# Fitting an antibody to an Ada metal-binding domain protein

How does an antibody cover exposed nonpolar side chains while also satisfying charges of both signs? This site on a bacterial Ada DNA repair metal-binding domain-containing protein combines helical valines and a tryptophan with acidic residues, a lysine–arginine patch and exposed loop backbone.

Target sequence: MYTLLGGDGVPYQSPTPGTFGGYKPMRIYGRLDCRSALRHIAAGHYVPHRVFFADEVTAVTAGYRPCARCLPAAYREWKQQS

Starting antibody Fv: VH: QVQLQESGPGLVKPSETLSLTCTVSGFSYTFLLIHWVRQAPGKGLEWLGVILYARRTYYNTPFTSRLTISVDTSKNQFSLKLSSVTAADTAVYYCARQHDSAFQHWGQGTLVTVSS VL: EIVLTQSPDFQSVTPKEKVTITCRASQSIDSNLHWYQQKPDQSPKLLIKHASTLESGIPSRFSGSGSGTDFTLTINSLEAEDAATYYCQQSERGPYTFGQGTKLEIK

HC and LC mark the binder's heavy and light chains, each numbered sequentially rather than by an antibody scheme. All structures are computed, and every effect comes from comparing predicted interfaces, not from measurement. Each candidate is built on the baseline, the best design so far.

## 1. HC F27T

HC F27T on the binder: predicted binding is far down against the baseline. This CDR-H1 phenylalanine only grazes target Q81, yet the threonine variant has no reliable pose. So slight a contact does not explain the loss; the ring may support its own loop.

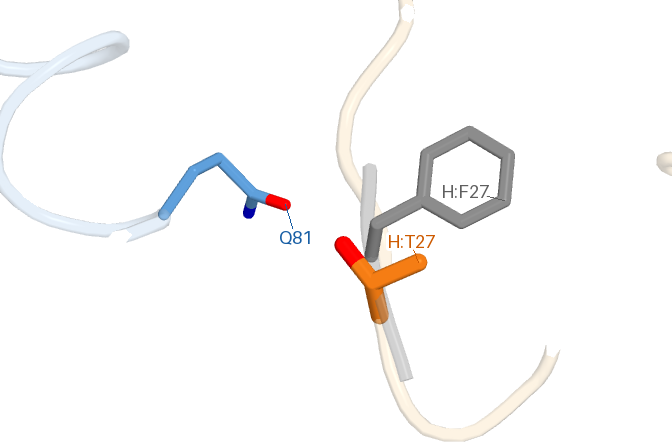
HC F27T overlaid on the baseline pose near target Q81, with the old side chain gray, the new one orange and the target blue. Throughout, dashed lines are the polar contacts of just the one model drawn; the text goes by what most predictions agree on, which may be fewer bonds.

## 2. HC Y58R + LC D30L + LC S91E

The HC Y58R + LC D30L + LC S91E variant's modelled grip is far looser than before. In the baseline, HC Y58 hydrogen-bonds to the target G7 backbone and lies against G7, D8 and T61, while LC D30 and S91 skim target K24 and R27, respectively. The candidate cannot be placed confidently, and this comparison cannot apportion blame.

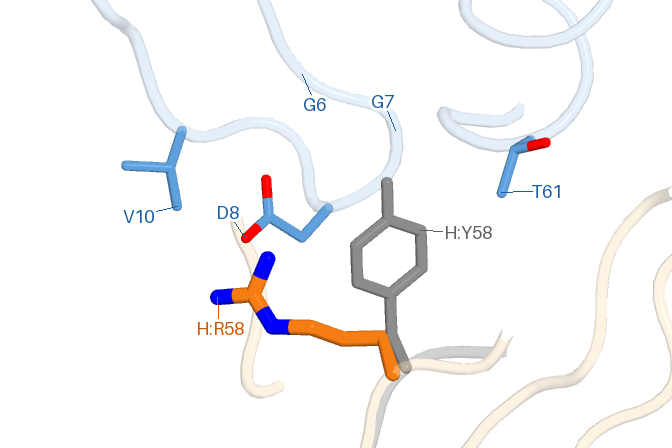
HC Y58R overlaid on the baseline pose near target G7, D8 and T61.

## 3. LC N32D

Predicted affinity for the LC N32D variant goes down. The CDR-L1 asparagine rests against target R27 and hydrogen-bonds to it. Aspartate looks complementary but leaves the pose uncertain, perhaps because it crowds more negative charge beside LC D30 and E92.

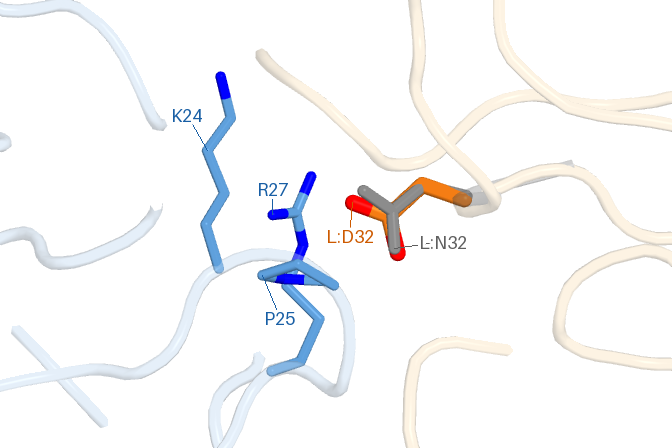
LC N32D overlaid on the baseline pose near target K24, P25 and R27.

## 4. HC L52M + LC E92L + LC G94Y

Should the binder carry HC L52M + LC E92L + LC G94Y, its affinity is expected to fall sharply. In the baseline, HC L52 contacts target V60 and T61, LC E92 salt-bridges target K24 and R27, and LC G94 shares a backbone hydrogen bond with target D8. No dependable pose emerges. Leucine cannot form those salt bridges, though any of the substitutions could contribute.

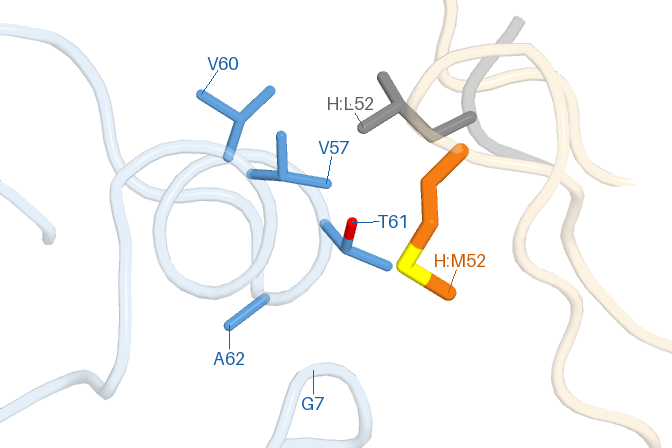
HC L52M overlaid on the baseline pose near target V57, V60 and T61.

## 5. HC Y58R

HC Y58R alone on the binder: predicted binding is far down, with no trustworthy pose. This substitution is thus enough for a loss like candidate 2's. Flexible, charged arginine probably cannot replace the flat CDR-H2 ring lying against target G7, D8 and T61.

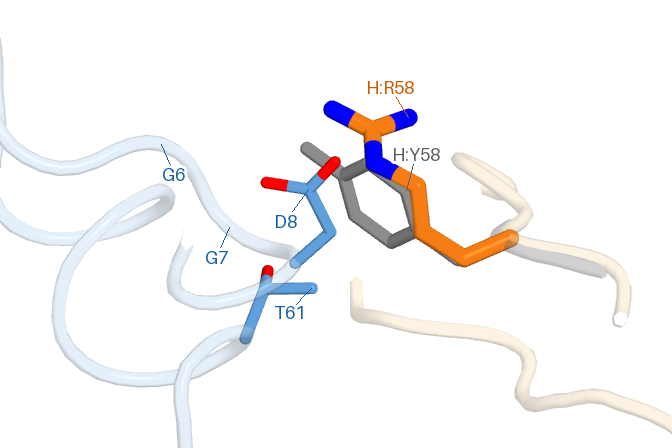
HC Y58R overlaid on the baseline pose near target G6, G7, D8 and T61.

## 6. HC L33W

The HC L33W variant's modelled grip is much looser than before. The CDR-H1 leucine sits against target T61, whereas tryptophan yields no settled pose. The space beside this helix may be too small for an indole.

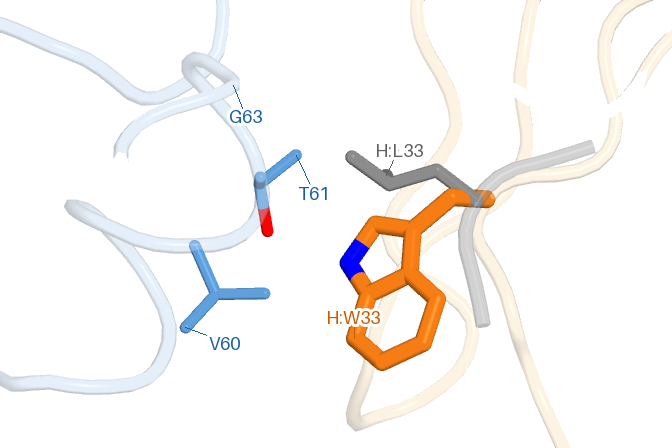
HC L33W overlaid on the baseline pose near target V60, T61 and G63.

## 7. HC Y53S

Predicted affinity for the HC Y53S variant goes up. Neither residue at this CDR-H2 position touches the target consistently, and packing is lost between HC L52 and target T61 and between HC R56 and target T58. The contacts do not explain the gain. This candidate becomes the baseline.

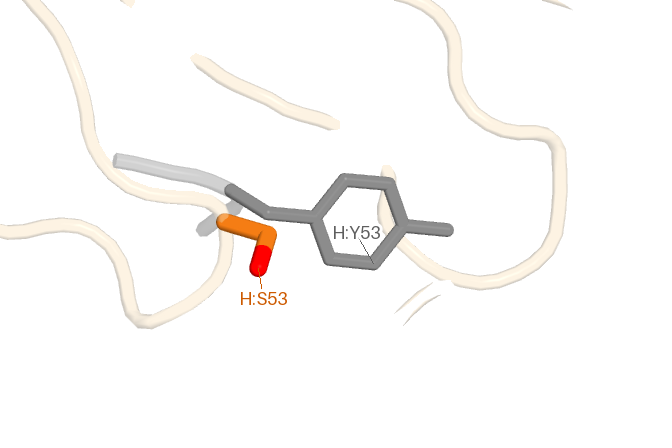
HC Y53S, with no target residue close enough to draw.

## 8. HC A54S + LC N32I + LC E92R

Should the binder carry HC A54S + LC N32I + LC E92R, its affinity is expected to drop steeply. HC A54 has no stable contact, but LC N32 hydrogen-bonds to target R27 and LC E92 pairs with target K24 and R27. The new pose is unresolved. Repulsion from the added arginine is a plausible cause, though not an isolated one.

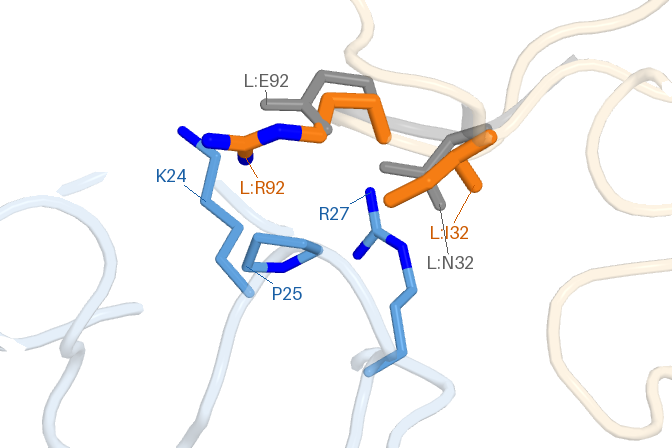
LC E92R + LC N32I overlaid on the baseline pose near target K24 and R27.

## 9. HC T30V + HC L33H + HC H99L

HC T30V + HC L33H + HC H99L on the binder: computed binding is far down. In the baseline, HC T30 hydrogen-bonds to target E77, HC L33 meets target T61, and HC H99 contacts target W78 and hydrogen-bonds to S82. Valine and leucine lack those polar groups, but without a reliable pose the cause remains open.

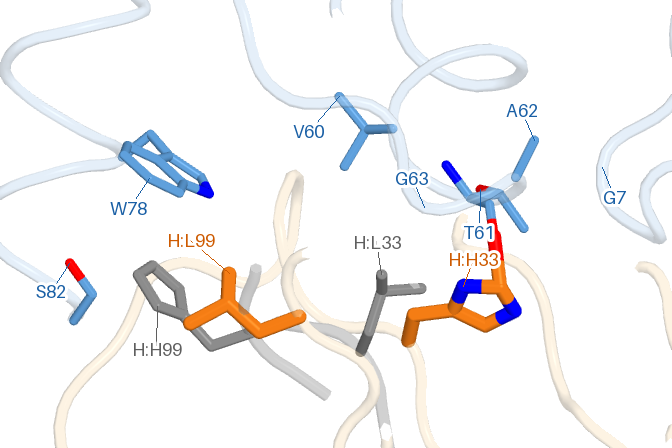
HC L33H + HC H99L near target V60, T61, W78 and S82.

## 10. HC A54L

The HC A54L variant's predicted grip is looser than before. Alanine makes no lasting contact, and leucine only brushes target V57, while HC R97 loses its packing against target Q81. The extra CDR-H2 bulk may nudge the binder out of position.

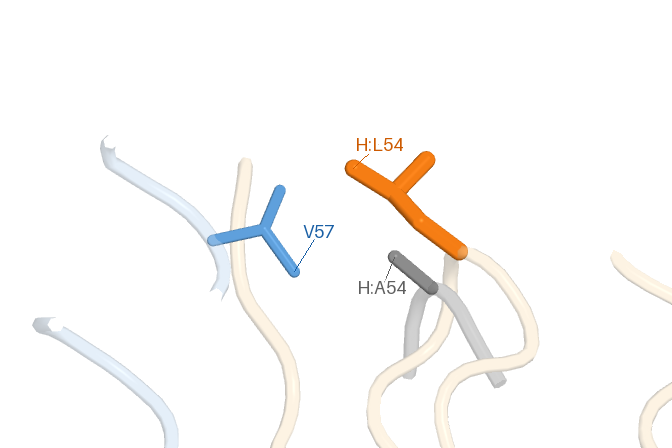
HC A54L near target V57.

## 11. LC R93F

Predicted affinity for the LC R93F variant goes down sharply. The CDR-L3 arginine leans on target V10, and the phenylalanine variant cannot be placed reliably. A rigid ring may not fit where a flexible chain does, even beside a nonpolar partner.

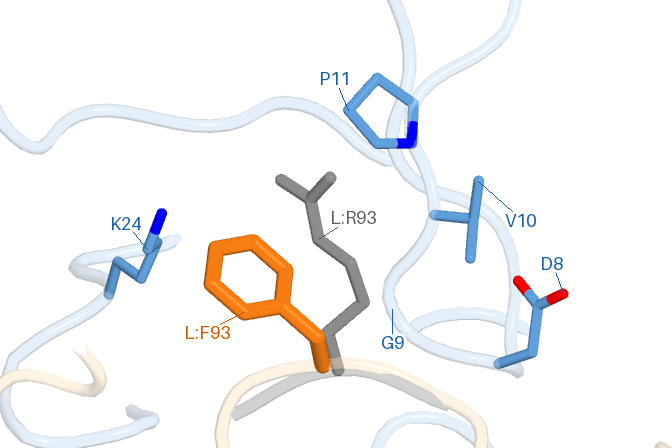
LC R93F overlaid on the baseline pose near target G9, V10 and P11.

## 12. HC F27W + HC R56W + LC D30I

Should the binder carry HC F27W + HC R56W + LC D30I, its affinity is expected to fall. HC W27 still only grazes target Q81, while LC I30 settles against target K24 and P25. HC R56W trades a salt bridge to target D55 and a hydrogen bond to T58 for packing against G7 and D8.

Despite added contacts around target V60, T61 and G63, HC Y58 loses its hold on target G7 and T61. HC W56 may be competing for the tyrosine's place, though it is not tested alone.

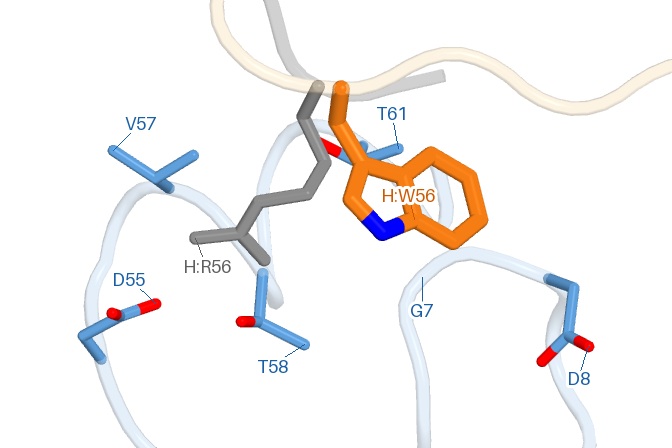
HC R56W near target G7, D8, D55, T58 and T61.

## 13. HC T30R + HC H99F + LC G94L

HC T30R + HC H99F + LC G94L on the binder: predicted binding is up. HC R30 replaces a hydrogen bond to target E77 with salt bridges to both E56 and E77, a span suited to long, positive arginine. HC F99 keeps target W78 contact and meets Q81, giving up the S82 hydrogen bond. LC L94 retains the backbone bond to target D8 and adds packing there.

The pose shifts, and LC S91 and E92 lose backbone hydrogen bonds to target R27. No substitution can be credited alone, and all three enter the baseline.

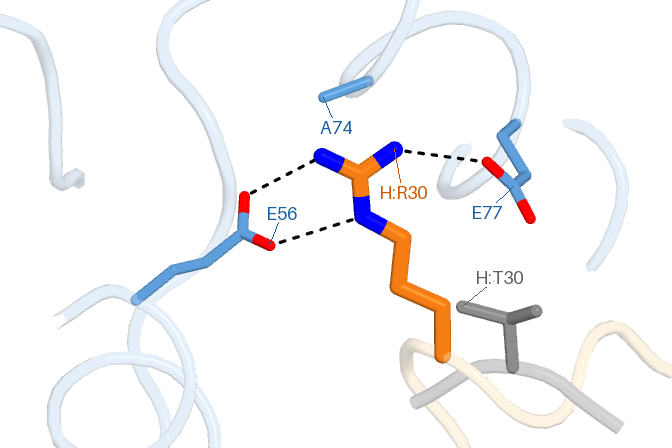
HC T30R near target E56, A74 and E77.

## 14. HC L52N

The HC L52N variant's modelled grip is tighter than before. Leucine touches target V57 and T61; asparagine keeps the V57 contact and hydrogen-bonds to T61, suggesting that a small amide suits this partly polar surface. HC S28 and A54 also gain packing against target Q81 and V57, respectively. The substitution joins the baseline.

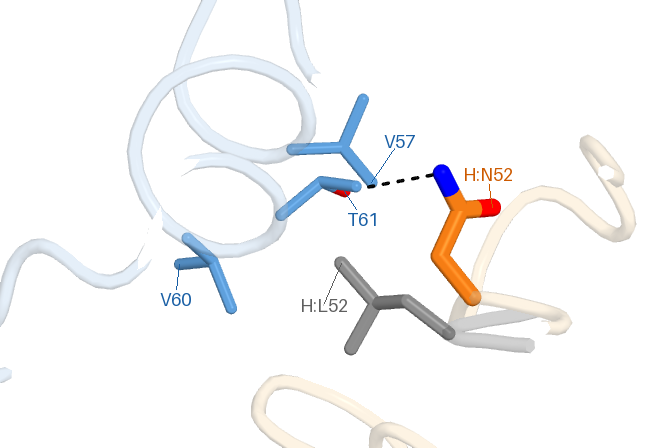
HC L52N near target V57, V60 and T61.

## 15. HC R56K

Predicted affinity for the HC R56K variant stays about the same. Lysine keeps neither the salt bridge to target D55 nor the hydrogen bond to T58, and HC A54 loses contact with target V57. Those polar bonds may barely repay the cost of shedding water. The baseline keeps arginine.

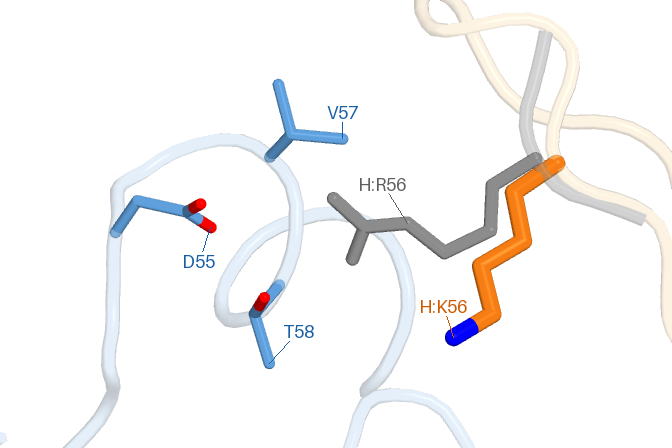
HC R56K near target D55, V57 and T58.

## 16. LC D30Y

Should the binder carry LC D30Y, its affinity is expected to hold roughly steady. In the current baseline, this aspartate salt-bridges target K24 and R27. Tyrosine instead lies against target K24, P25 and H49, apparently an even trade of charge pairing for packing. Aspartate stays.

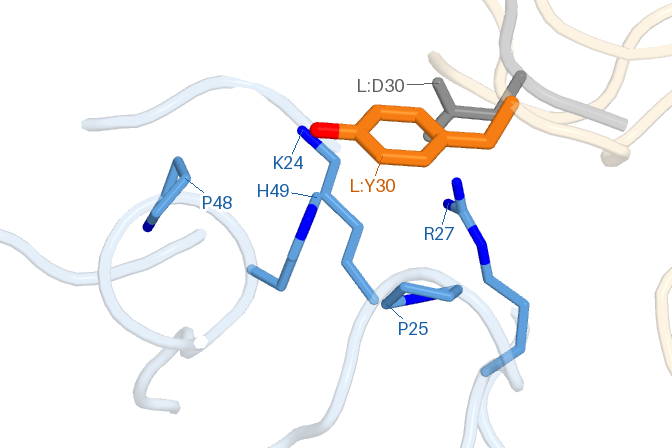
LC D30Y near target K24, P25, R27 and H49.

## 17. HC L33R

HC L33R on the binder: predicted binding is far down. Leucine's packing against target V60 and T61 gives way to hydrogen bonds with their backbones and contact with G63. Meanwhile, HC Y58 loses target T61, and HC S101 loses its hydrogen bond to the target G63 backbone. As with tryptophan, a larger side chain seems to spoil a close fit.

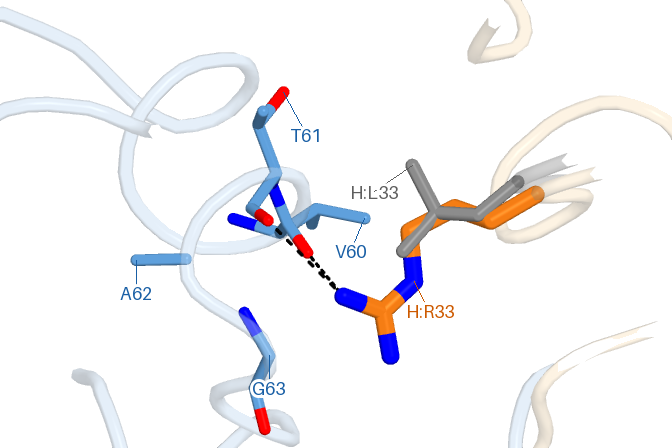
HC L33R near target V60, T61 and G63.

## What the predictions favor

The best design is candidate 14, carrying HC T30R + HC L52N + HC Y53S + HC H99F + LC G94L. Its predicted binding is far better than that of the starting antibody.

Final sequence: VH: QVQLQESGPGLVKPSETLSLTCTVSGFSYRFLLIHWVRQAPGKGLEWLGVINSARRTYYNTPFTSRLTISVDTSKNQFSLKLSSVTAADTAVYYCARQFDSAFQHWGQGTLVTVSS VL: EIVLTQSPDFQSVTPKEKVTITCRASQSIDSNLHWYQQKPDQSPKLLIKHASTLESGIPSRFSGSGSGTDFTLTINSLEAEDAATYYCQQSERLPYTFGQGTKLEIK

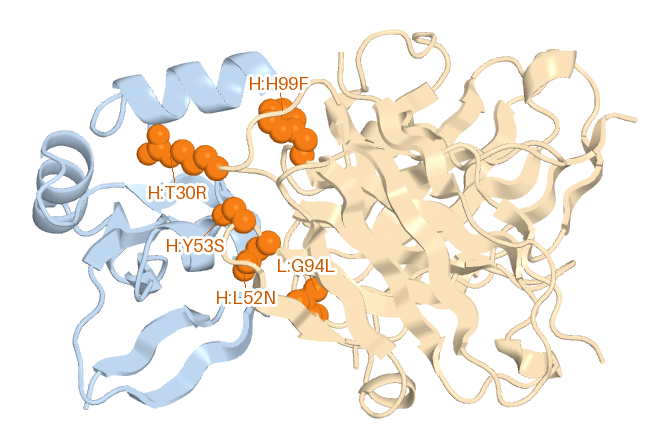
The final complex, with the target pale blue, the binder pale orange and side chains that differ from the start as orange spheres.

Around target V57, V60 and T61, the predictions favor a modest nonpolar side chain at HC 33, a small hydrogen-bonding amide at HC 52 and tyrosine at HC 58. Nearby, HC 53 and 54 do better small. HC F31 and F99 cover target W78, HC R30 pairs with target E56 and E77, and LC L94 meets target D8, although R30, F99 and L94 are supported only as a set.

At target K24 and R27, the favored arrangement has a neutral amide at LC 32 and an acid at LC 92, the latter never varied alone. HC 56 tolerates lysine and LC 30 tolerates tyrosine, so not every salt bridge appears essential. The predictions argue against enlarging HC L33, disturbing HC Y58, shrinking HC F27 to threonine, making LC N32 acidic or replacing LC R93 with phenylalanine.